The target is a phosphopantetheine-binding protein from Pseudomonadota, or possibly one domain of it. Its site is a mostly helical surface where hydrophobic side chains lie among charged ones, and it faces a minibinder of two helices.

Target sequence: MNTELAQILGDILSVDRPLDGSESLSILGLDSLSVIRLVVKIEEDLHIRFPEEALQASTFLTVDSLSAVVSDLVKDAGI

Starting binder: QEEEEEEDLIRLMKRLQSLKNYFKKTKEEYEALLKKAKKEDEDDEEIKKIEEEIRFLDEMEDALEARFEEVFEEMKKKKKKKQ

The predicted pose of the binder on its target:
């Protein structure tokens, strides 16, 4: 998992431990407002842009689902 | 410096509005899909998946509106400091 993404997730979710990829983001405390804050923070810190079609419920199910989407976006941006 | 921060807030507001418009349009498409699925007696699991996506999109619209209002209030506070 991207190290900056792990820090962003920890900050937004107020989790002070390593996150397992299978963990449910909603159980960790992610709600709709924090999804928006997470998306904006990821775009700012990683210098990427979520295409709107990537912003679907399945993207935010687990740490792994979000990490996979972000990893693809970082790779496509050439960062 | 203050002009660059204001431009950043305006850019953020435009991004939030663009996302809100996208989620609204997508929700309308899923609502049409739901109506068709119920009319054609699709199974309960398919209908539930469509309903869950509509609920997600509706919640995202509400969150985007709330975040937009937060950013707008922040911009108003910075303009009052100039006075």
């Amino acid at each position: 998992m991207n190290t900056e993404l792990a820090q962003i997730l920890g900050d937004i979710l107020s989790v002070d431990r390593p996150l397992d990829g299978s963990e449910s983001l909603s159980i960790l405390g992610l709600d709709s407002l924090s999804v928006i804050r997470l998306v904006v923070k990821i775009e700012e810190d990683l210098h990427i842009r979520f295409p709107e079609e990537a912003l679907q419920a399945s993207t935010f199910l687990t740490v792994d689902s979000l990490s996979a989407v972000v990893s693809d976006l970082v790779k496509d941006a050439g960062i | 410096q203050e002009e660059e921060e204001e431009e950043d807030l305006i850019r953020l507001m435009k991004r939030l509005q663009s996302l809100k418009n996208y989620f609204k349009k997508t929700k309308e498409e899923y609502e049409a899909l739901l109506k068709k699925a119920k009319k054609e007696d699709e199974d309960d699991e398919e209908i539930k998946k469509i309903e869950e996506e509509i609920r997600f999109l509706d919640e995202m619209e509400d969150a985007l509106e709330a975040r937009f209002e937060e950013v707008f209030e922040e911009m108003k506070k910075k303009k009052k400091k100039k006075q």

All structures and binding effects here are computed predictions, with none measured in a laboratory. Each candidate is built from, and compared with, the best design so far, called the parent. Residues belong to the binder unless marked as the target's.

Ser18 grazes target Glu52, while Arg67 packs on target Leu33 and Ile36, near target Arg37. Would p.Ser18Lys + p.Arg67Tyr strengthen the grip? Yes, predicted binding strengthens, and both changes are kept. Lys18 makes no steady contact, but Tyr67 packs on all three of the arginine's neighbours. Removing repulsion between two positive charges probably helps.

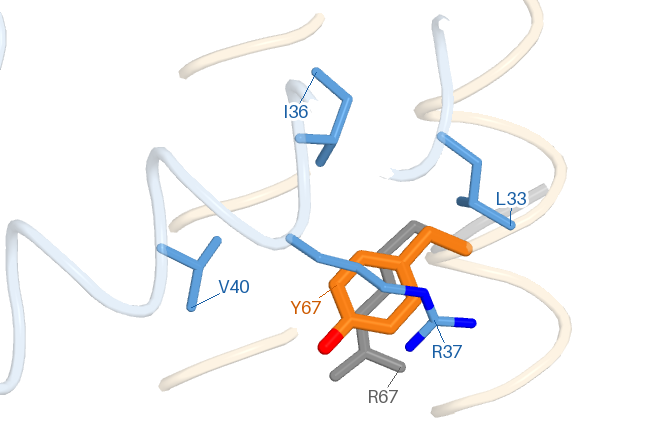
p.Arg67Tyr beside target Leu33, Ile36, Arg37 and Val40, with the old side chain gray, the new orange and target residues blue. Only one of the repeated predictions is pictured each time, with dashes for its possible hydrogen bonds; some don't hold up in repeat predictions, and the text doesn't count them.

Leu12 rests on target Val40, and Phe56 on target Gln56, Ala57 and Phe60. What is the binding outcome of p.Leu12Met + p.Phe56Met? A large predicted reduction, with no reliable docking. Flexible methionines may replace a branched chain and a flat ring poorly.

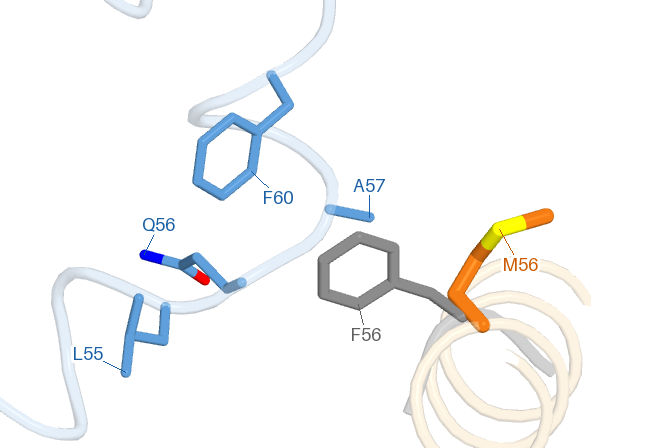
p.Phe56Met overlaid on the parent's pose, near target Gln56, Ala57 and Phe60.

Met60 packs on target Ser32, Val35 and Ile36, Tyr67 covers target Leu33, Ile36 and Arg37, and Glu70 forms a salt bridge with that arginine. Briefly, what does p.Met60Tyr + p.Tyr67Met + p.Glu70Trp do to binding? It severely impairs it in the model, leaving placement uncertain. Crowding at 60 or losing the charge pair could contribute.

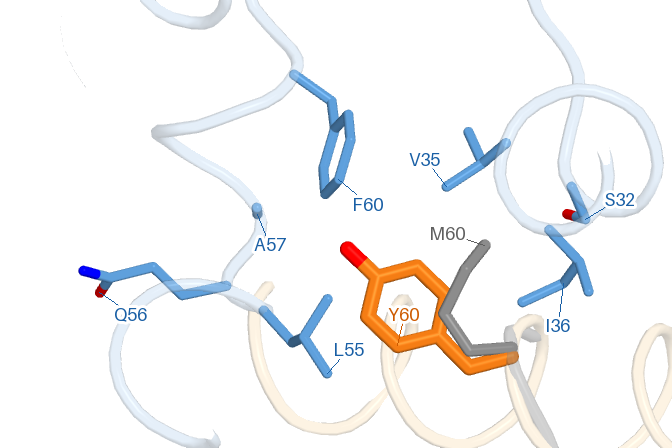
p.Met60Tyr overlaid on the parent's pose, near target Ser32, Val35 and Ile36.

Glu53 touches target Gln56 and hydrogen-bonds to the backbone of target Ala57; Ala63 meets target Ser32, and Leu64 target Ile36. Is the p.Glu53His + p.Ala63Gly + p.Leu64Trp version a better binder? No, it is predicted to be far poorer, without a dependable pose. Tryptophan may be too bulky at 64.

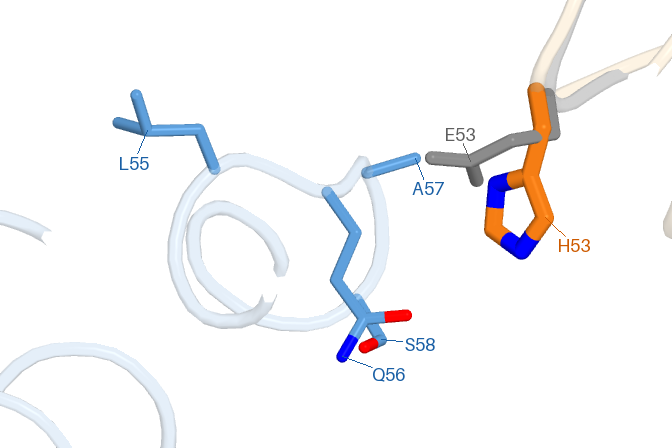
p.Glu53His overlaid on the parent's pose, near target Gln56 and Ala57.

Tyr22 brushes target Glu52 and Leu55. Glu59 grazes target Ser32, Ala63 packs on it, and Met60 spans target Ser32, Val35 and Ile36. Would p.Tyr22Phe + p.Glu59Met + p.Met60Phe + p.Ala63Leu tighten the grip? No, the modelled grip weakens sharply, and no trustworthy complex emerges. Enlarging both 60 and 63 may push the helix away.

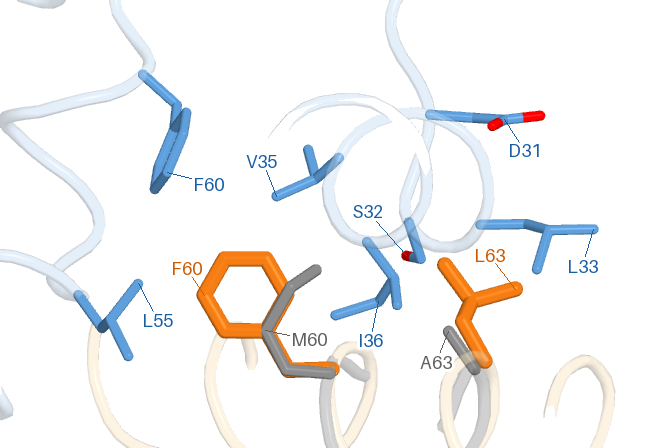
p.Met60Phe + p.Ala63Leu overlaid on the parent's pose, near target Ser32, Val35 and Ile36.

Leu19 only skims target Val39 and Leu55, the binder's Glu52 has no steady partner, and its Glu53 holds target Gln56 and Ala57. How does binding respond to p.Leu19Tyr + p.Glu52Met + p.Glu53Gln? With a predicted improvement, making this the parent. Tyr19 packs on target Glu43, Glu52 and Leu55 and hydrogen-bonds to target Glu43 and the backbone of target Phe50. Met52 and Gln53 touch only lightly, so the likeliest contributor is tyrosine, whose ring and hydroxyl suit this mixed surface.

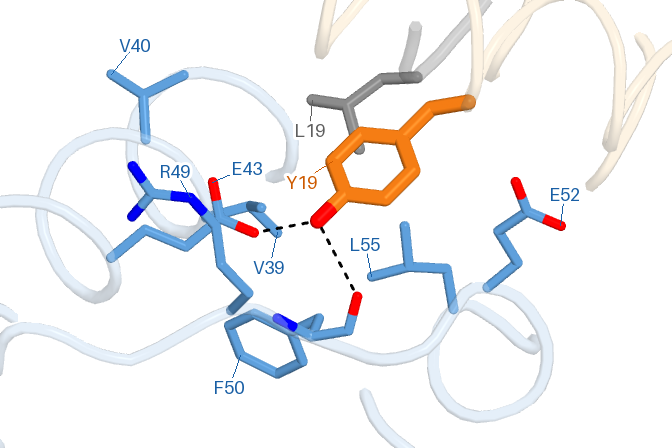
p.Leu19Tyr among target Glu43, Phe50, Glu52 and Leu55.

Lys38 has no steady contact, Ala63 sits on target Ser32, and Leu64 on target Ile36. In short, what does p.Lys38Arg + p.Ala63Gly + p.Leu64Ile do to binding? It improves it in the prediction, and all three carry forward. Arg38 remains unengaged, Gly63 barely meets the target, and Ile64 keeps target Ile36. Leu16 gains that same partner and Ala66 gains target Leu33, though Met60 loses target Ser32. Glycine may allow a closer fit, although it did not rescue the earlier Trp64 candidate.

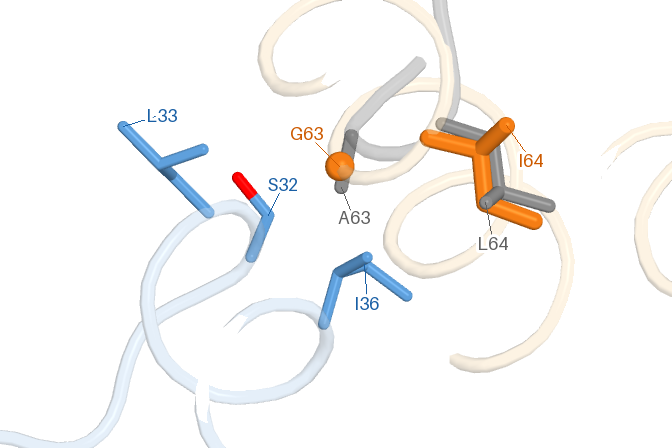
p.Ala63Gly + p.Leu64Ile beside target Ser32, Leu33 and Ile36.

Neither Arg11 nor Lys78 steadily touches the target. Does the p.Arg11Glu + p.Lys78Leu version bind better than the parent? No, it is expected to bind far worse. Neither replacement makes steady contact, yet Leu16 loses target Ile36 and Val40. Any effect seems indirect.

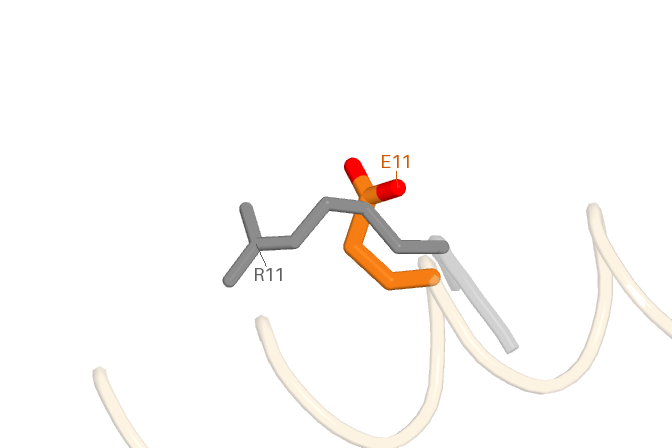
p.Arg11Glu, with no target residue close enough to draw.

Phe23 packs on target Leu55, Glu59 grazes target Ser32, and Glu70 pairs with target Arg37. Would p.Phe23Trp + p.Glu59Asp + p.Glu70Phe strengthen the hold? No, the computed hold is much weaker. Trp23 adds target Ile36 and a hydrogen bond to the backbone of target Leu55, and Asp59 still grazes, but Phe70 finds no partner. The lost salt bridge may outweigh the additions.

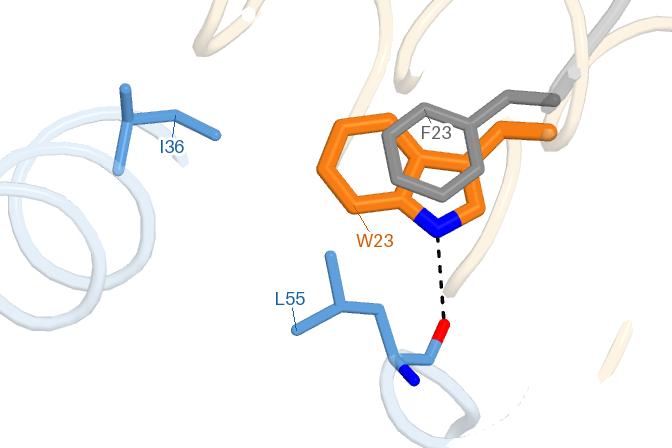
p.Phe23Trp beside target Ile36 and Leu55.

Leu12 contacts target Val40, Met60 target Val35 and Ile36, Ile64 target Ile36, and Glu70 target Arg37. What is the outcome of p.Leu12Asn + p.Met60Val + p.Ile64Met + p.Glu70Ile? A steep reduction in predicted binding. Met64 keeps its contact, but Asn12 only brushes target Glu44, Val60 and Leu16 lose target Ile36, and Ile70 trades the salt bridge for target Leu33. Thinner hydrophobic packing probably contributes.

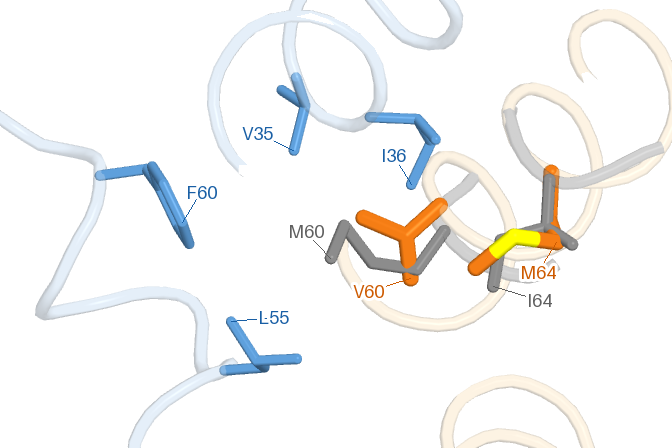
p.Met60Val + p.Ile64Met near target Val35 and Ile36.

Leu12 lies on target Val40, Gln53 and Glu59 graze target Ala57 and Ser32 respectively, and Tyr67 covers target Leu33, Ile36, Arg37 and Val40. Briefly, how does p.Leu12Ala + p.Gln53Met + p.Glu59Ser + p.Tyr67Asp affect binding? It greatly impairs it in the model, with no convincing pose. Alanine and aspartate probably leave hydrophobic surface uncovered.

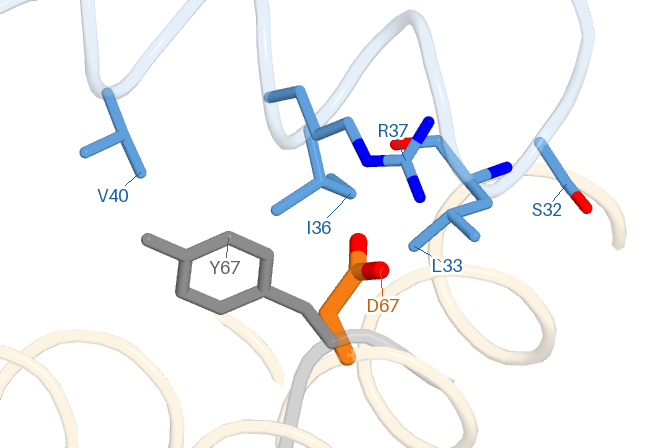
p.Tyr67Asp overlaid on the parent's pose, near target Leu33, Ile36, Arg37 and Val40.

Phe23 meets target Leu55, Gln53 skims target Ala57, and Tyr67 spans target Leu33, Ile36, Arg37 and Val40. Is the p.Phe23Ile + p.Gln53Lys + p.Tyr67Phe version the better binder? No, it is predicted to be poorer. Phe67 retains the tyrosine's partners, but Ile23 and Lys53 lose contact. Target Leu55 gains Met60 while losing Phe56, so disturbed packing there is a plausible cause.

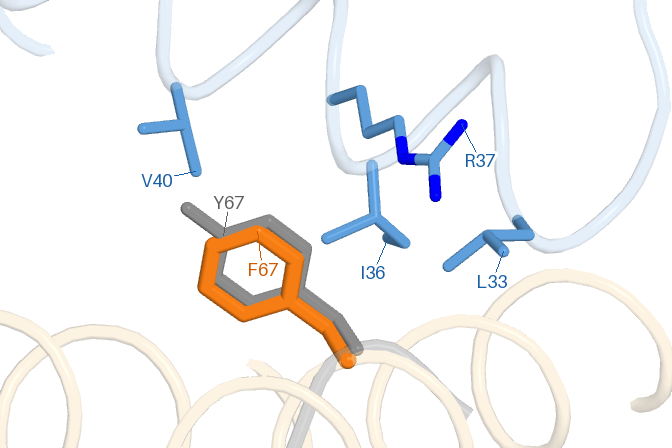
p.Tyr67Phe beside target Leu33, Ile36, Arg37 and Val40.

Arg11 and Asp62 both lack steady target contacts. Would p.Arg11Glu + p.Asp62Glu strengthen the grip? No, predicted binding stays roughly level, and the parent stands. Glu11 remains unengaged and Glu62 just reaches target Ser32. This casts suspicion on p.Lys78Leu in the earlier pairing, without isolating it.

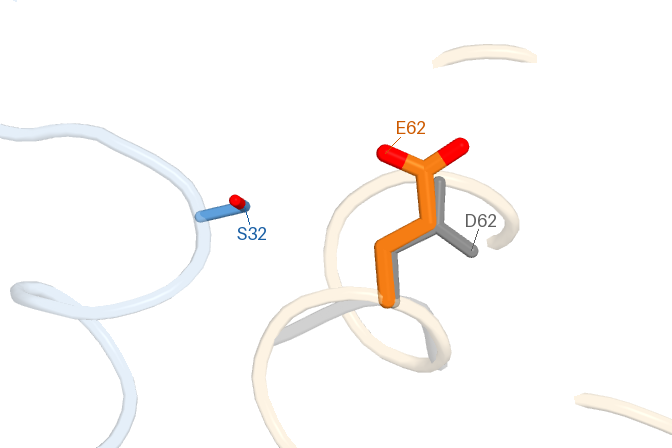
p.Asp62Glu beside target Ser32.

Leu16 packs on target Ile36 and Val40, and Met60 on target Val35 and Ile36. Lys18 brushes target Glu52, and Gly63 skims target Ser32, Leu33 and Ile36. What follows from p.Leu16Arg + p.Lys18Tyr + p.Met60Glu + p.Gly63Asp? A large reduction in computed binding, with docking unresolved. Burying charges against hydrophobic side chains is probably costly.

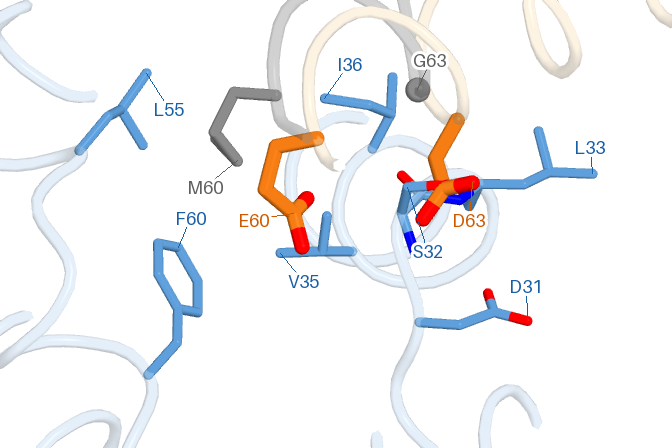
p.Met60Glu + p.Gly63Asp overlaid on the parent's pose, near target Ser32, Val35 and Ile36.

Tyr22 lies against target Glu52 and Glu53, and Phe23 against target Leu55. In brief, what does p.Tyr22Ile + p.Phe23Lys do to binding? It badly impairs it in the prediction. Ile22 keeps only target Glu52, while Lys23 retains target Leu55 and hydrogen-bonds to the backbone of both. Tyr19 and Met60 lose some packing, suggesting that the rings support their neighbours' fit.

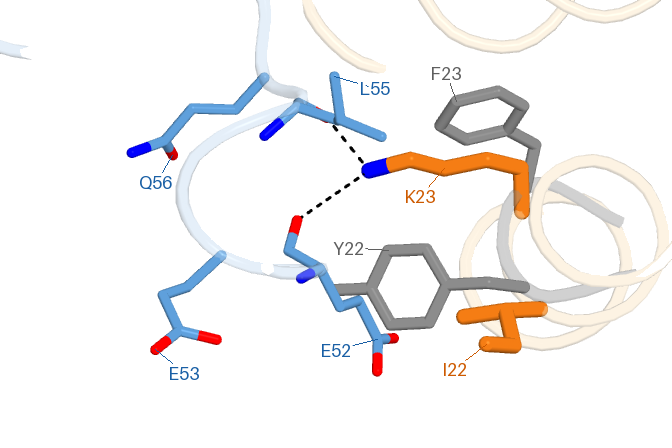
p.Tyr22Ile + p.Phe23Lys near target Glu52, Glu53 and Leu55.

Arg15 forms a salt bridge with target Glu43 beside target Arg49, Tyr19 hydrogen-bonds to target Glu43 and Phe50, and Glu70 pairs with target Arg37. Is the p.Arg15Trp + p.Tyr19Trp + p.Glu70Asp version a better binder? No, it is modelled as far poorer. Asp70 keeps its salt bridge, but Trp15 offers target Glu43 a hydrogen bond without a charge, and Trp19 packs without either of tyrosine's bonds. Those polar losses may matter, as may Leu16 losing its packing.

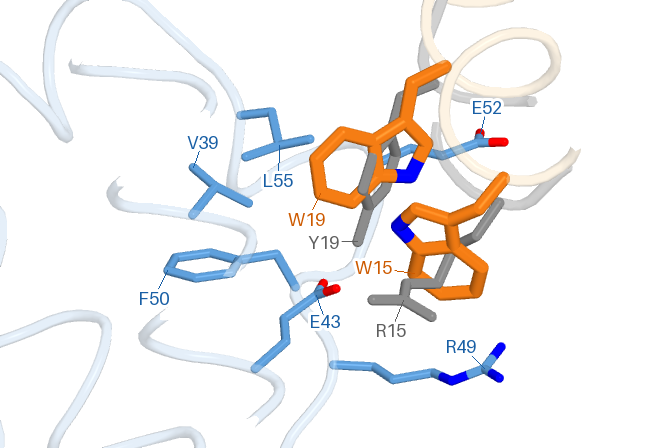
p.Arg15Trp + p.Tyr19Trp around target Glu43, Arg49 and Phe50.

Glu5 and Gln17 have no steady partners, and Ala66 touches target Leu33. Would p.Glu5Gln + p.Gln17Val + p.Ala66Leu tighten the grip? No, the predicted grip is much weaker. Leu66 keeps target Leu33 and the other two remain unengaged, yet Leu16 and Tyr19 lose packing. The changed residues' contacts do not explain this.

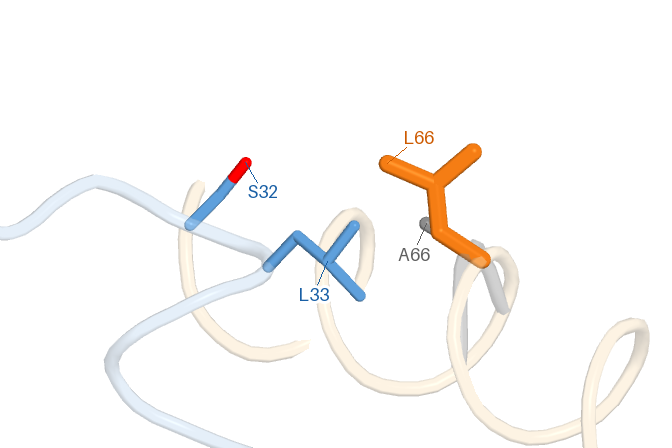
p.Ala66Leu beside target Ser32 and Leu33.

Leu12 and Leu16 share target Val40, and Leu16 also meets target Ile36; Gly63 skims target Ser32, Leu33 and Ile36. What is the binding outcome of p.Leu12Phe + p.Leu16Thr + p.Gly63Ala? A large predicted reduction. Ala63 packs on target Ser32, but Phe12 and Thr16 both lose contact, suggesting that the leucines fit this patch better.

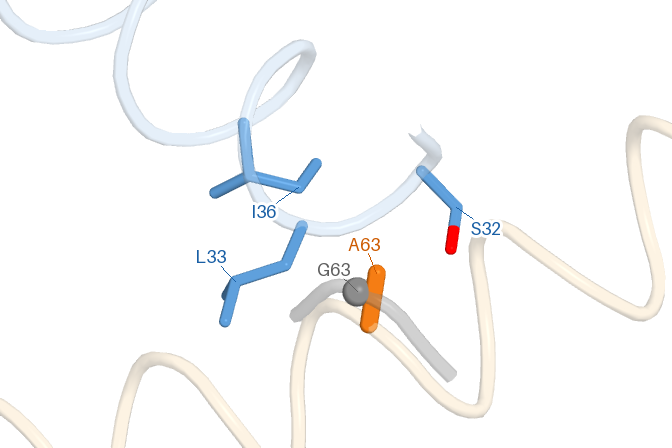
p.Gly63Ala near target Ser32, Leu33 and Ile36.

Glu28 and Asp62 make no steady contact, Glu59 grazes target Ser32, and Ala66 rests on target Leu33. Briefly, what does p.Glu28Pro + p.Glu59Met + p.Asp62Glu + p.Ala66Leu do to binding? It improves it in the model, and all four are kept. Met59 packs on target Asp31, Ser32 and Val35, Glu62 hydrogen-bonds to target Ser32, Leu66 holds target Leu33, and Pro28 stays unengaged. Broader coverage and one less negative charge near target Asp31 may help. The changes at 59, 62 and 66 each appeared earlier without a gain, so their company seems to matter.

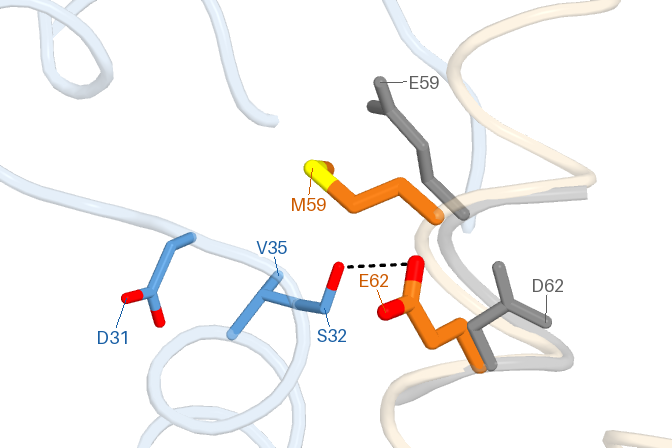
p.Glu59Met + p.Asp62Glu beside target Asp31, Ser32 and Val35.

That candidate is the best overall, with a confidently modelled interface and far better predicted binding than the start.

Final binder: QEEEEEEDLIRLMKRLQKYKNYFKKTKPEYEALLKKARKEDEDDEEIKKIEMQIRFLDMMEEGIELYFEEVFEEMKKKKKKKQ

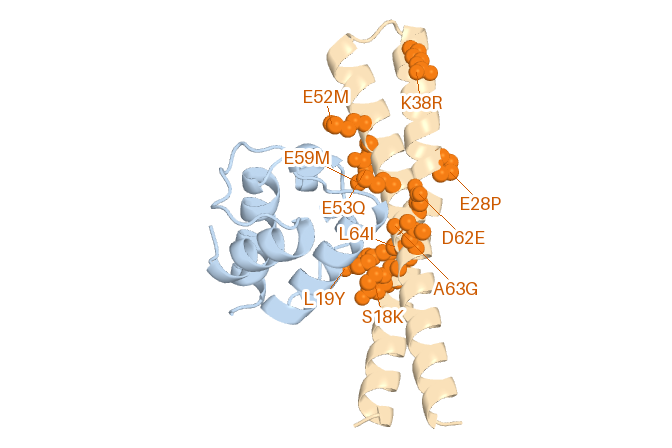
The final complex, with the target pale blue, the binder pale orange and side chains that differ from the start as orange spheres.

Because the changes came in groups, individual preferences remain inferences. The predictions favor hydrophobic cover over target Leu33, Val35, Ile36 and Val40, supplied by Leu12, Leu16, Met59, Met60, Ile64, Leu66 and an aromatic ring at 67, with a tiny residue at 63. They also favor rings at 22, 23 and 56 along the target's stretch from Glu52 to Phe60.

The favored polar anchors are Arg15 and Tyr19 at target Glu43, an acid at 70 opposite target Arg37, and Glu62 at target Ser32. The predictions argue against charges on the hydrophobic patch, rings at 60 or 64, a positive residue at 67, and giving up either salt bridge for extra bulk.